# Mutating a minibinder against pyridoxamine 5'-phosphate oxidase

The target is pyridoxamine 5'-phosphate oxidase from Actinomycetes, possibly a single domain of it: MSKTIGSAIPTAVLDMLTAREGDGAEGPCIIVITIDPDGQPRPCLLSPGELLVVDDQQLRAAVWPGSRTTANLDRGAAVLITVAAPPEVFHLRAIAERLPDAPDSELARFTFTINSVERDGHEGLPVTAPMWFAATAEARQEVLAMWEEQRRALRH

The starting binder is a 66-residue miniprotein: SESEREELIRQIREILKKLNSGSPEEIIAELRQLAKDYKSTAENPEALIKKIERVIFMVEYSQFQH

The predicted pose of the binder on its target:
Amino acid sequence: MSKTIGSAIPTAVLDMLTAREGDGAEGPCIIVITIDPDGQPRPCLLSPGELLVVDDQQLRAAVWPGSRTTANLDRGAAVLITVAAPPEVFHLRAIAERLPDAPDSELARFTFTINSVERDGHEGLPVTAPMWFAATAEARQEVLAMWEEQRRALRH
Amino acid sequence: SESEREELIRQIREILKKLNSGSPEEIIAELRQLAKDYKSTAENPEALIKKIERVIFMVEYSQFQH
Repeated sequence: MSKTIGSAIPTAVLDMLTAREGDGAEGPCIIVITIDPDGQPRPCLLSPGELLVVDDQQLRAAVWPGSRTTANLDRGAAVLITVAAPPEVFHLRAIAERLPDAPDSELARFTFTINSVERDGHEGLPVTAPMWFAATAEARQEVLAMWEEQRRALRH
Repeated sequence: SESEREELIRQIREILKKLNSGSPEEIIAELRQLAKDYKSTAENPEALIKKIERVIFMVEYSQFQH
């Protein structure tokens, strides 16, 4: 049963999203849902380099400029973000606004302003793990460099 | 130079705008051609080529946003 708990991002989610990946090139896999032109939901996966916490009510996202997700965000502002922070799951509802292109980034940039947070779960069936990215050993350094570059561009 | 990097970013952005209508293979081919062009013409091509290679890596190995 889900329950609205306000409009502030829970501390457990903020901690997860701001944790440094260290040497492992791993971190949360965040599902962002937008609305296609036909009204159907479209999921998109964001990695740690593509989502930046501004404060407990605002995130910034980097999205591929030719993606359907970018087109959806340009057309309509509604965004749903679902993230597991065990033992709970949180649904963050946000309004997206396009940010100007940064001179140092090839990605489209959006601010997400959170206007509703729901806590979800089943008593007796705790969620045990979030969705998670982990680079292969071969890709580790390139992924870390990519994520740092993306976060730098989001801070612009 | 900073102006070369900014122009490169603009060129990459234009290529990536084709993702919805093209294929990843076509996008990667355009990026590789861009790297070849910079290798032959840029003042200091190494950093520019490395940026392009990072974008190619992203397209090849992180194609879950498309």

The site includes the target's loop around Trp64, Pro65 and Gly66, an acidic loop from Asp101 to Leu107, and a helix bearing Glu142, Met146 and Glu149. The binder meets it with helix 1, helix 3 and its C-terminal tail. All structures and outcomes here come from computation, with nothing measured at the bench. Each round mutates the working design, meaning the best binder so far, and is compared with it.

## Round 1: I9V

Binder Ile9, in helix 1, rests against target Asp104. Trimming it to valine is predicted to be neutral, so isoleucine stays. Valine reaches target Asp104, Ser105 and Glu106, suggesting that either β-branched side chain fits this loop.

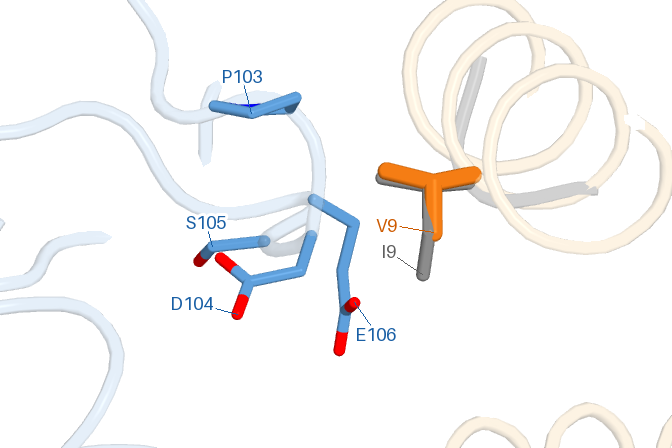
I9V beside target Pro103 to Glu106, with the old side chain gray, the new one orange and target residues blue. Throughout, dashed lines are the polar contacts of just the one model drawn; some don't hold up in repeat predictions, and the text doesn't count them.

## Round 2: V59A

Binder Val59, in helix 3, packs against target Trp64. Alanine is predicted to strengthen binding and enters the working design. It still touches the tryptophan, while binder Val55 gains contact with target Glu106 and binder Asn20 shifts from target Arg68 to Gly66. A smaller side chain may let the helix settle more comfortably against the indole ring.

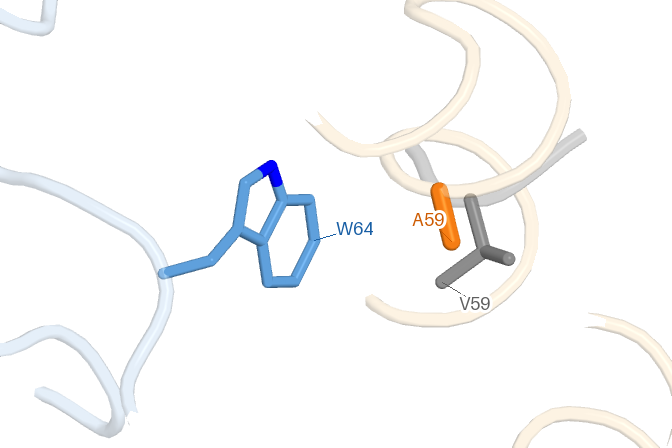
V59A with target Trp64.

## Round 3: S62Y

Binder Ser62, in helix 3, only grazes target Trp64. Tyrosine leaves predicted binding essentially unchanged and is not adopted. It hydrogen-bonds to target Ser47 and Trp147 and lies against Glu50 and Met146. Why these additions bring no gain is unclear.

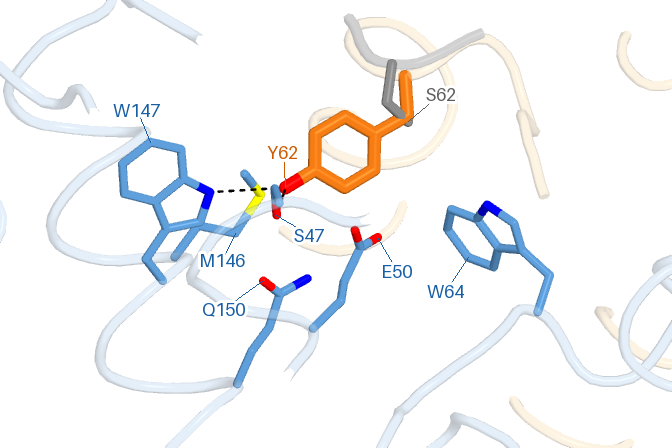
S62Y among target Ser47, Glu50, Met146 and Trp147.

## Round 4: L16F

Binder Leu16, in helix 1, nestles among target Trp64, Pro65 and Glu106. Phenylalanine is predicted to be strongly deleterious, and leucine stays. The ring touches the same residues, but binder Asn20 loses its packing and backbone hydrogen bond with target Gly66. The extra bulk probably props the helix away from the loop.

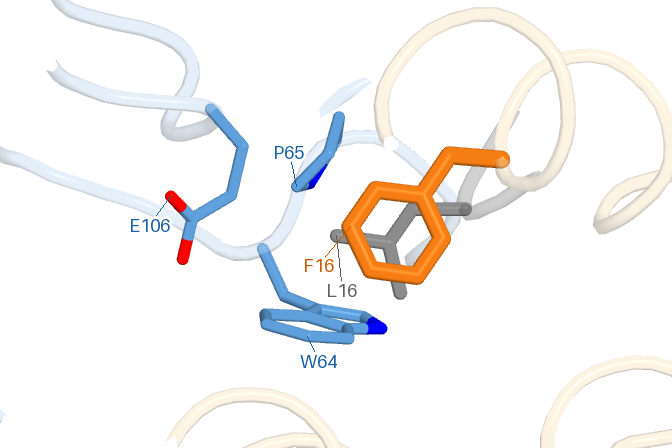
L16F with target Trp64, Pro65 and Glu106.

## Round 5: N20Q/S62Y/H66Q

Binder Asn20 makes its backbone bond with target Gly66, Ser62 skims target Trp64, and the tail's His66 hydrogen-bonds through its backbone to target Thr69. Together the mutations are predicted to be beneficial, and all are carried forward.

Binder Gln20 preserves the backbone bond, and Tyr62 bonds to target Ser47 and Trp147. Binder Gln66 retains the link to Thr69, packs against target Cys44, Val63 and Trp64, and hydrogen-bonds to Glu50 and the Trp64 backbone. Better anchoring of the tail is a plausible explanation, since S62Y alone was predicted to be neutral, but no single mutation can be credited.

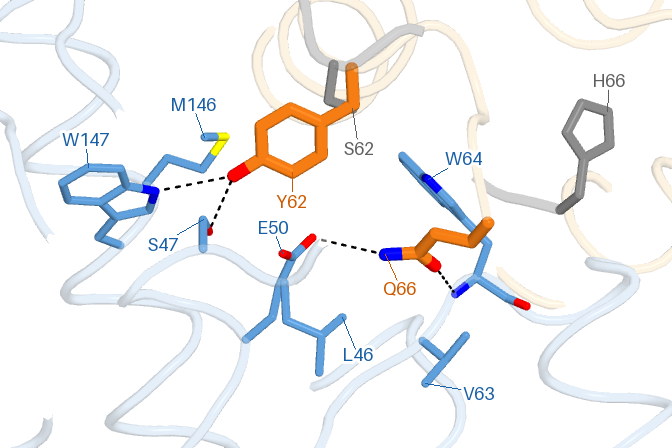
H66Q and S62Y near target Ser47, Glu50, Val63, Trp64 and Trp147.

## Round 6: L19V

Binder Leu19, in helix 1, lies against target Gly66. Valine is predicted to weaken binding and is discarded. It keeps that contact, but binder Gln20 trades its backbone-to-backbone bond with Gly66 for side-chain bonds to the backbone of target Gly66 and Ser67. The shorter, less helix-friendly valine may alter how the helix meets this loop.

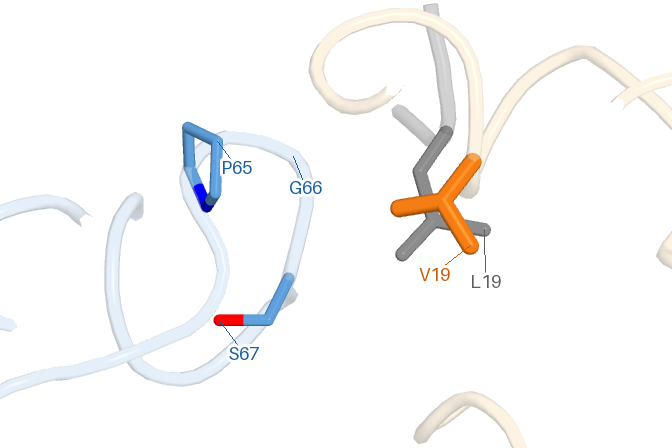
L19V beside target Pro65, Gly66 and Ser67.

## Round 7: L16F

Phenylalanine is now tried in the updated design, where binder Leu16 still contacts target Trp64, Pro65 and Glu106. Predicted binding weakens sharply, so leucine remains. The ring keeps those neighbors, but binder Gln20 loses its backbone bond to target Gly66. This echoes round 4 and again suggests crowding.

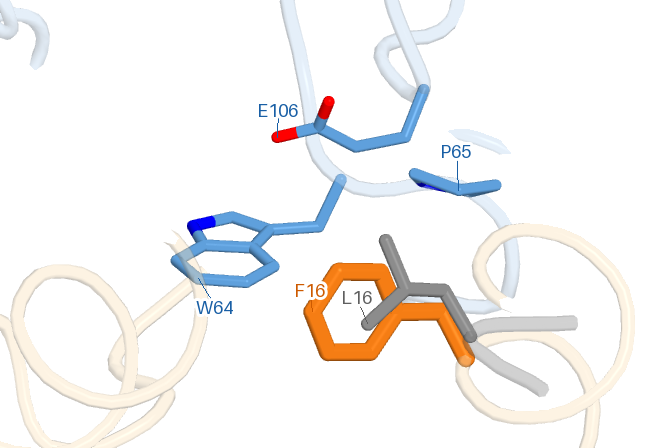
L16F against target Trp64, Pro65 and Glu106.

## Round 8: K17E/K51L/A59G

Binder Lys17, in helix 1, brushes target Pro65 and Gly66. In helix 3, Lys51 forms salt bridges with target Glu106 and Glu149, and Ala59 touches target Trp64. The combination is predicted to be deleterious and is dropped.

Binder Glu17 packs on target Pro65, but Leu51 finds no stable partner and Gly59 hardly reaches the tryptophan. Binder Arg54 also loses its salt bridge to target Glu142. Removing positive charge beside an acidic surface is a likely cost, though the effects cannot be separated.

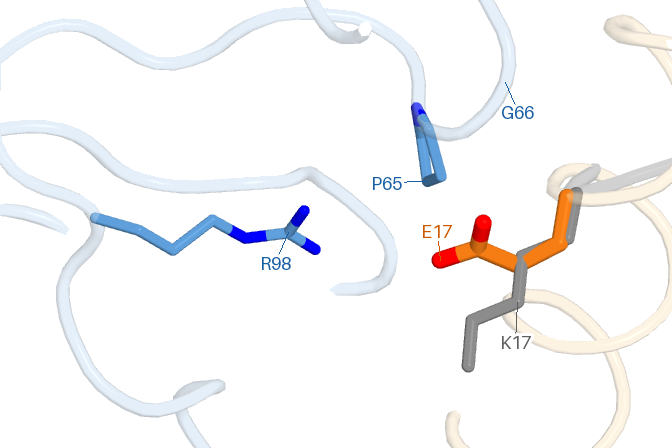
K17E near target Pro65, Gly66 and Arg98.

## Round 9: M58V

Binder Met58, in helix 3, extends to target Trp64, Met146 and Gln150. With valine, binding is predicted to weaken, so methionine stays. Valine no longer reaches Gln150, and binder Arg54 and Phe57 both lose contact with target Met146. This position seems to need length.

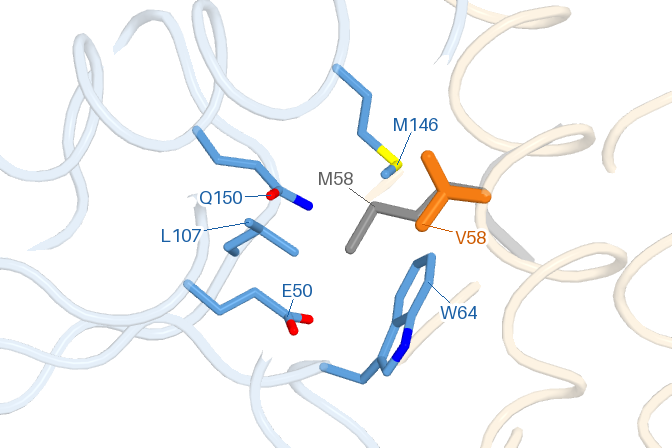
M58V among target Trp64, Met146 and Gln150.

## Round 10: R5K

Binder Arg5, in helix 1, forms a salt bridge with target Glu149. The predicted effect of lysine is negligible, and arginine is retained. Lysine makes no lasting target contact, which suggests that this bridge contributes little.

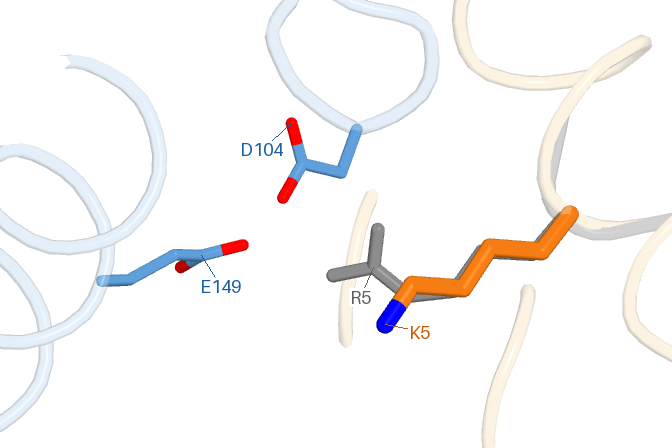
R5K with target Asp104 and Glu149.

## Round 11: L16N

Asparagine replaces binder Leu16 in its niche among target Trp64, Pro65 and Glu106. It is predicted to weaken binding greatly and is rejected. Asn16 hydrogen-bonds to Trp64 and touches Pro65 but loses Glu106, while binder Glu6 and Ile9 leave target Pro103. A polar bond apparently cannot replace well-fitted hydrophobic packing here.

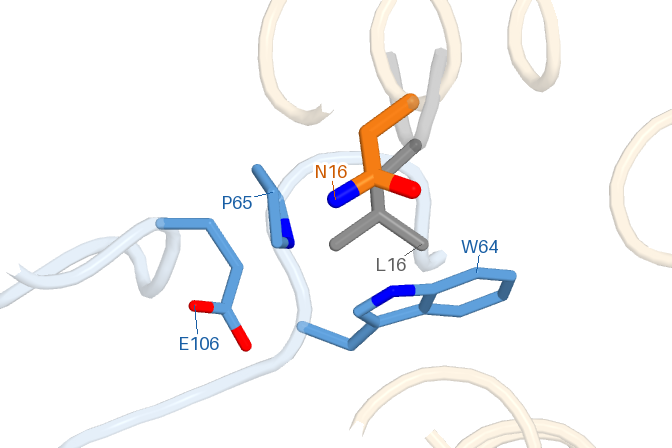
L16N with target Trp64, Pro65 and Glu106.

## Round 12: F64N

Binder Phe64, in the tail, packs against target Trp64. The change to asparagine is predicted to be deleterious, and phenylalanine stays. Asn64 has no persistent target contact, and binder Val55 loses target Glu106. The aromatic ring probably helps hold the tail against the tryptophan.

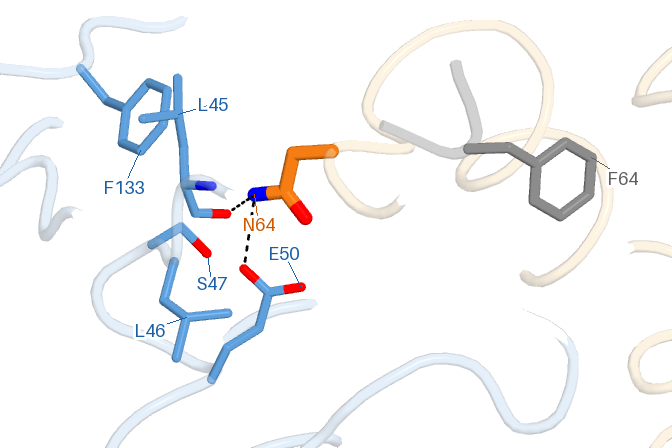
F64N near target Leu45, Leu46, Ser47, Glu50 and Phe133, with the old binder overlaid on the new pose.

## Round 13: M58R

Binder Met58, touching target Trp64, Met146 and Gln150, becomes arginine. This is predicted to strengthen binding, and the working design takes it on.

Arg58 packs against target Glu50, Trp64, Leu107 and Met146, forms a salt bridge with Glu50 and hydrogen-bonds to Gln150. Binder Tyr62 also gains a hydrogen bond to Glu50. Arginine likely offers the reach that valine lacked, with an aliphatic stem for the hydrophobic neighbors and a charged tip for the polar ones.

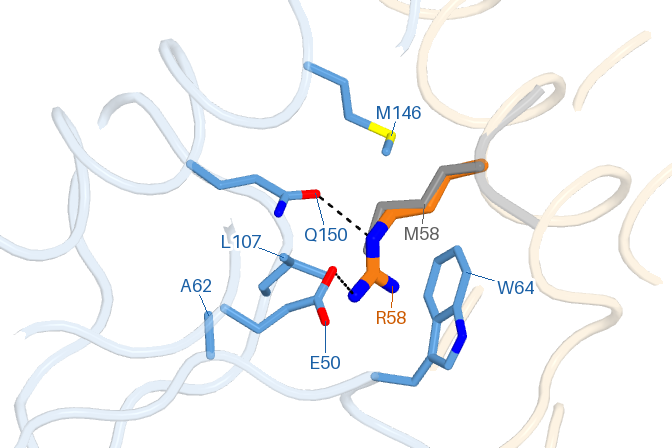
M58R among target Glu50, Trp64, Leu107, Met146 and Gln150.

## Round 14: L16K/F57L/A59G

Binder Leu16 and Ala59 both contact target Trp64, while Phe57, in helix 3, lies along target Ala139, Glu142, Val143 and Met146. The set is predicted to be highly deleterious and is not kept. No reliable bound arrangement emerges, so new contacts cannot be described. A charge in the leucine's niche and reduced packing elsewhere could each contribute.

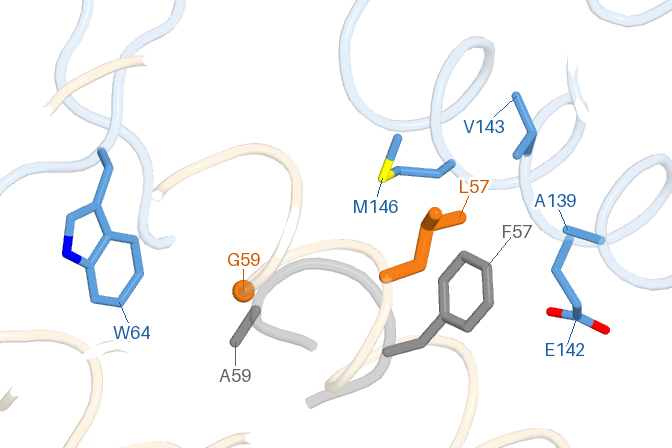
F57L and A59G with target Trp64, Ala139, Glu142, Val143 and Met146.

## Round 15: F64Q

Glutamine takes the place of binder Phe64, which rests on target Trp64. Binding is predicted to weaken substantially, so phenylalanine remains. Gln64 makes no consistent contact, and binder Arg58 switches its salt bridge from target Glu50 to Glu106. As with asparagine, an amide seems a poor substitute for the hydrophobic ring.

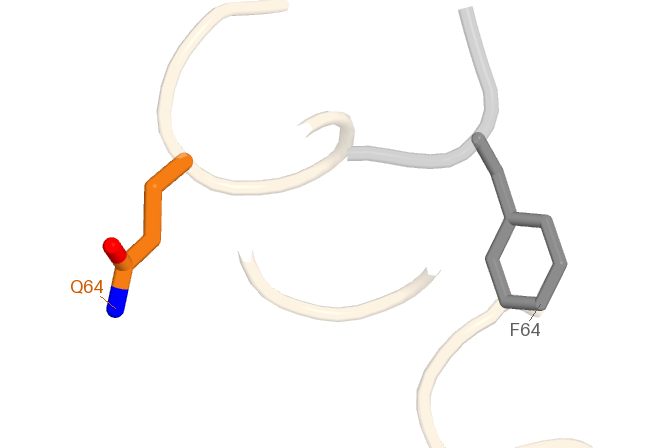
F64Q, with the old binder overlaid on the new pose and no target residue near enough to draw.

## Round 16: R13Q/L16E/Y61F

Binder Arg13, in helix 1, forms a salt bridge with target Asp101 and bonds to the backbone of Ala102 and Ser105. Binder Leu16 sits beside target Trp64 and Glu106. Binder Tyr61, in helix 3, hydrogen-bonds to target Thr136 and packs on Ala139 and Val143.

These mutations are predicted to weaken binding severely and are discarded. The model finds no trustworthy placement for the binder. Losing the arginine's charge, putting a carboxylate near target Glu106 and removing the tyrosine hydroxyl are all possible causes.

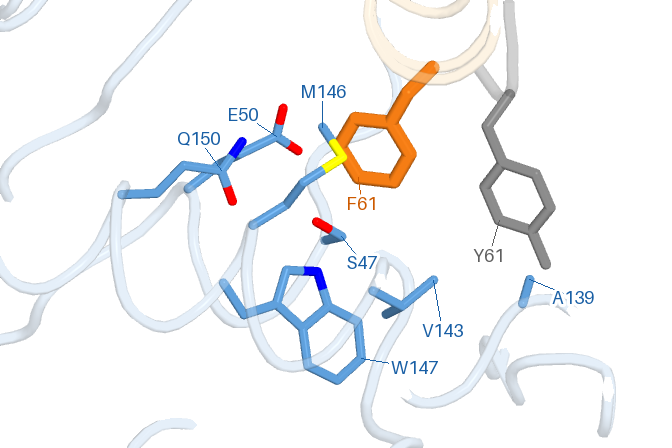
Y61F near target Ala139, Val143, Met146 and Trp147.

## Round 17: L19V/A59V/Y61H

Binder Leu19 touches target Gly66, Ala59 touches target Trp64, and Tyr61 bonds to target Thr136. The predicted result is strongly deleterious, leaving the working design as it was.

Binder Val19 contacts target Gly66 and Ser67, and Val59 still meets Trp64, but His61 has no steady partner. Each valine was already less favored in a single-mutation comparison, so the histidine's share is unknown.

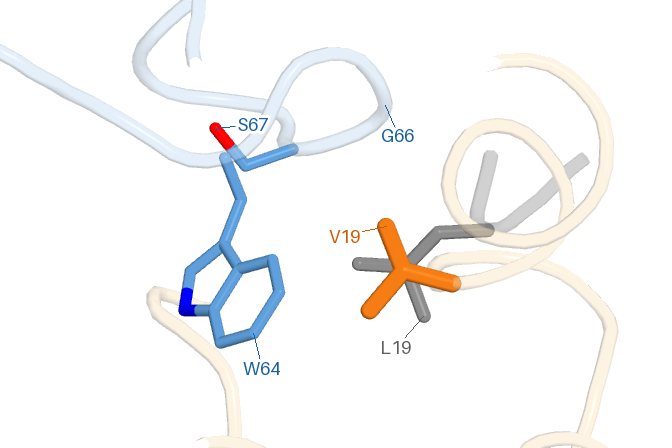
L19V with target Trp64, Gly66 and Ser67.

## Round 18: I9Y

Binder Ile9 now packs against target Asp104 and Ser105. Tyrosine is predicted to weaken binding markedly and is not adopted. It spreads across target Pro103 to Glu106 and bonds to the Asp104 backbone, while binder Arg5 loses target Glu149. Despite the added contacts, the ring may be too bulky for helix 1 to sit as before.

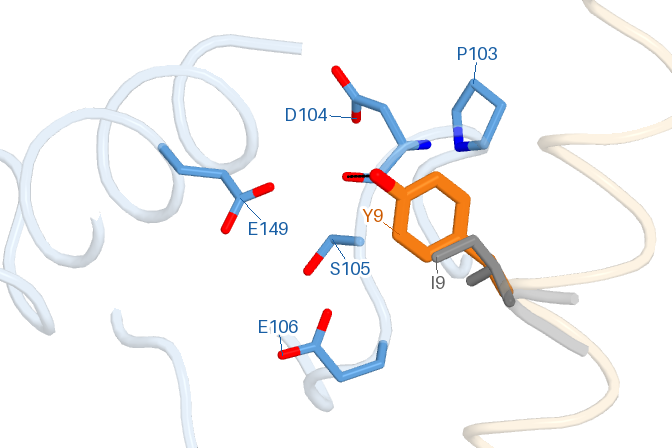
I9Y beside target Pro103 to Glu106 and Glu149.

## Round 19: I9L

Leucine replaces its isomer, binder Ile9, next to target Asp104 and Ser105. This is predicted to be strongly deleterious, so isoleucine stays. Leu9 touches target Asp104 and Glu106, while binder Arg5, Glu6 and Arg54 lose target Glu149, Pro103 and Ala145, respectively. Given valine's earlier tolerance, β-branching may matter, though the contacts hardly explain so large an effect.

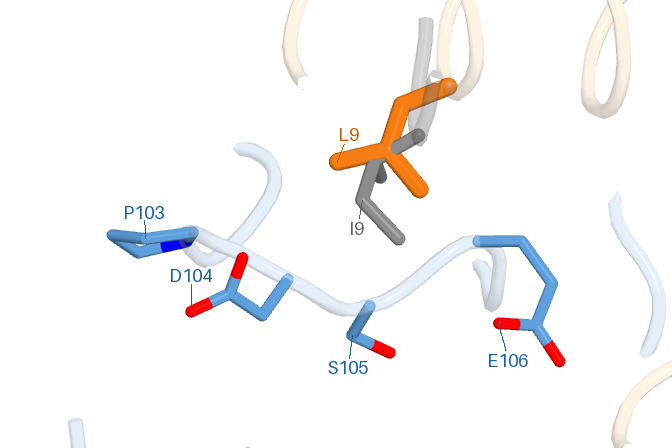
I9L beside target Pro103 to Glu106.

## The resulting design

The best design overall comes from round 13 and carries N20Q/M58R/V59A/S62Y/H66Q. Its interface is modelled with confidence, and it is predicted to bind far more strongly than the starting binder.

Its sequence is: SESEREELIRQIREILKKLQSGSPEEIIAELRQLAKDYKSTAENPEALIKKIERVIFRAEYYQFQQ

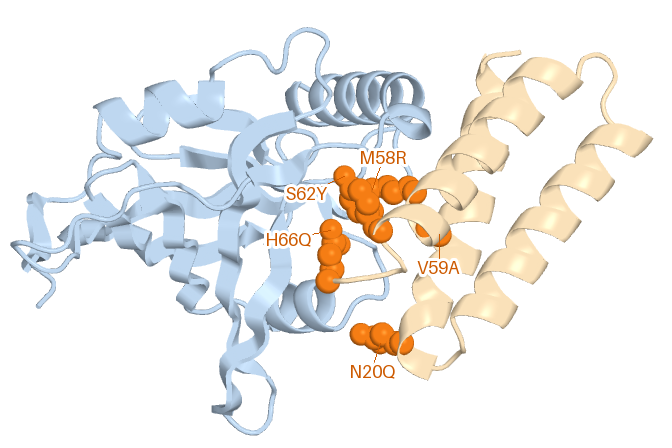
The final complex, with the target pale blue, the binder pale orange and side chains that differ from the start as orange spheres.

## What this target wants

The predictions favor closely fitted hydrophobic packing around target Trp64: leucine at binder position 16, alanine over valine at 59, and phenylalanine at 64. Beside target Gly66, they prefer leucine at binder position 19 and an intact backbone bond from position 20.

The surrounding acidic surface appears to suit long, positive side chains. Binder Arg58, reaching target Glu50, has the most direct support. Binder Arg13, Lys51 and Arg54 also form salt bridges, though none was tested alone, while the bridge from Arg5 seems dispensable. Binder Phe57, Tyr61 and Tyr62 cover the target's helix, and Gln66 ties the tail to the Trp64 backbone, but their individual value is less certain. Binder position 9 appears to need a compact β-branched residue.

The predictions argue against aromatic bulk at binder positions 9 and 16, leucine at 9, polar replacements at 16 and 64, and valine at 19 or 58. Throughout, they favor side chains that fit while preserving their neighbors' interactions, and extra contacts alone do not ensure a gain.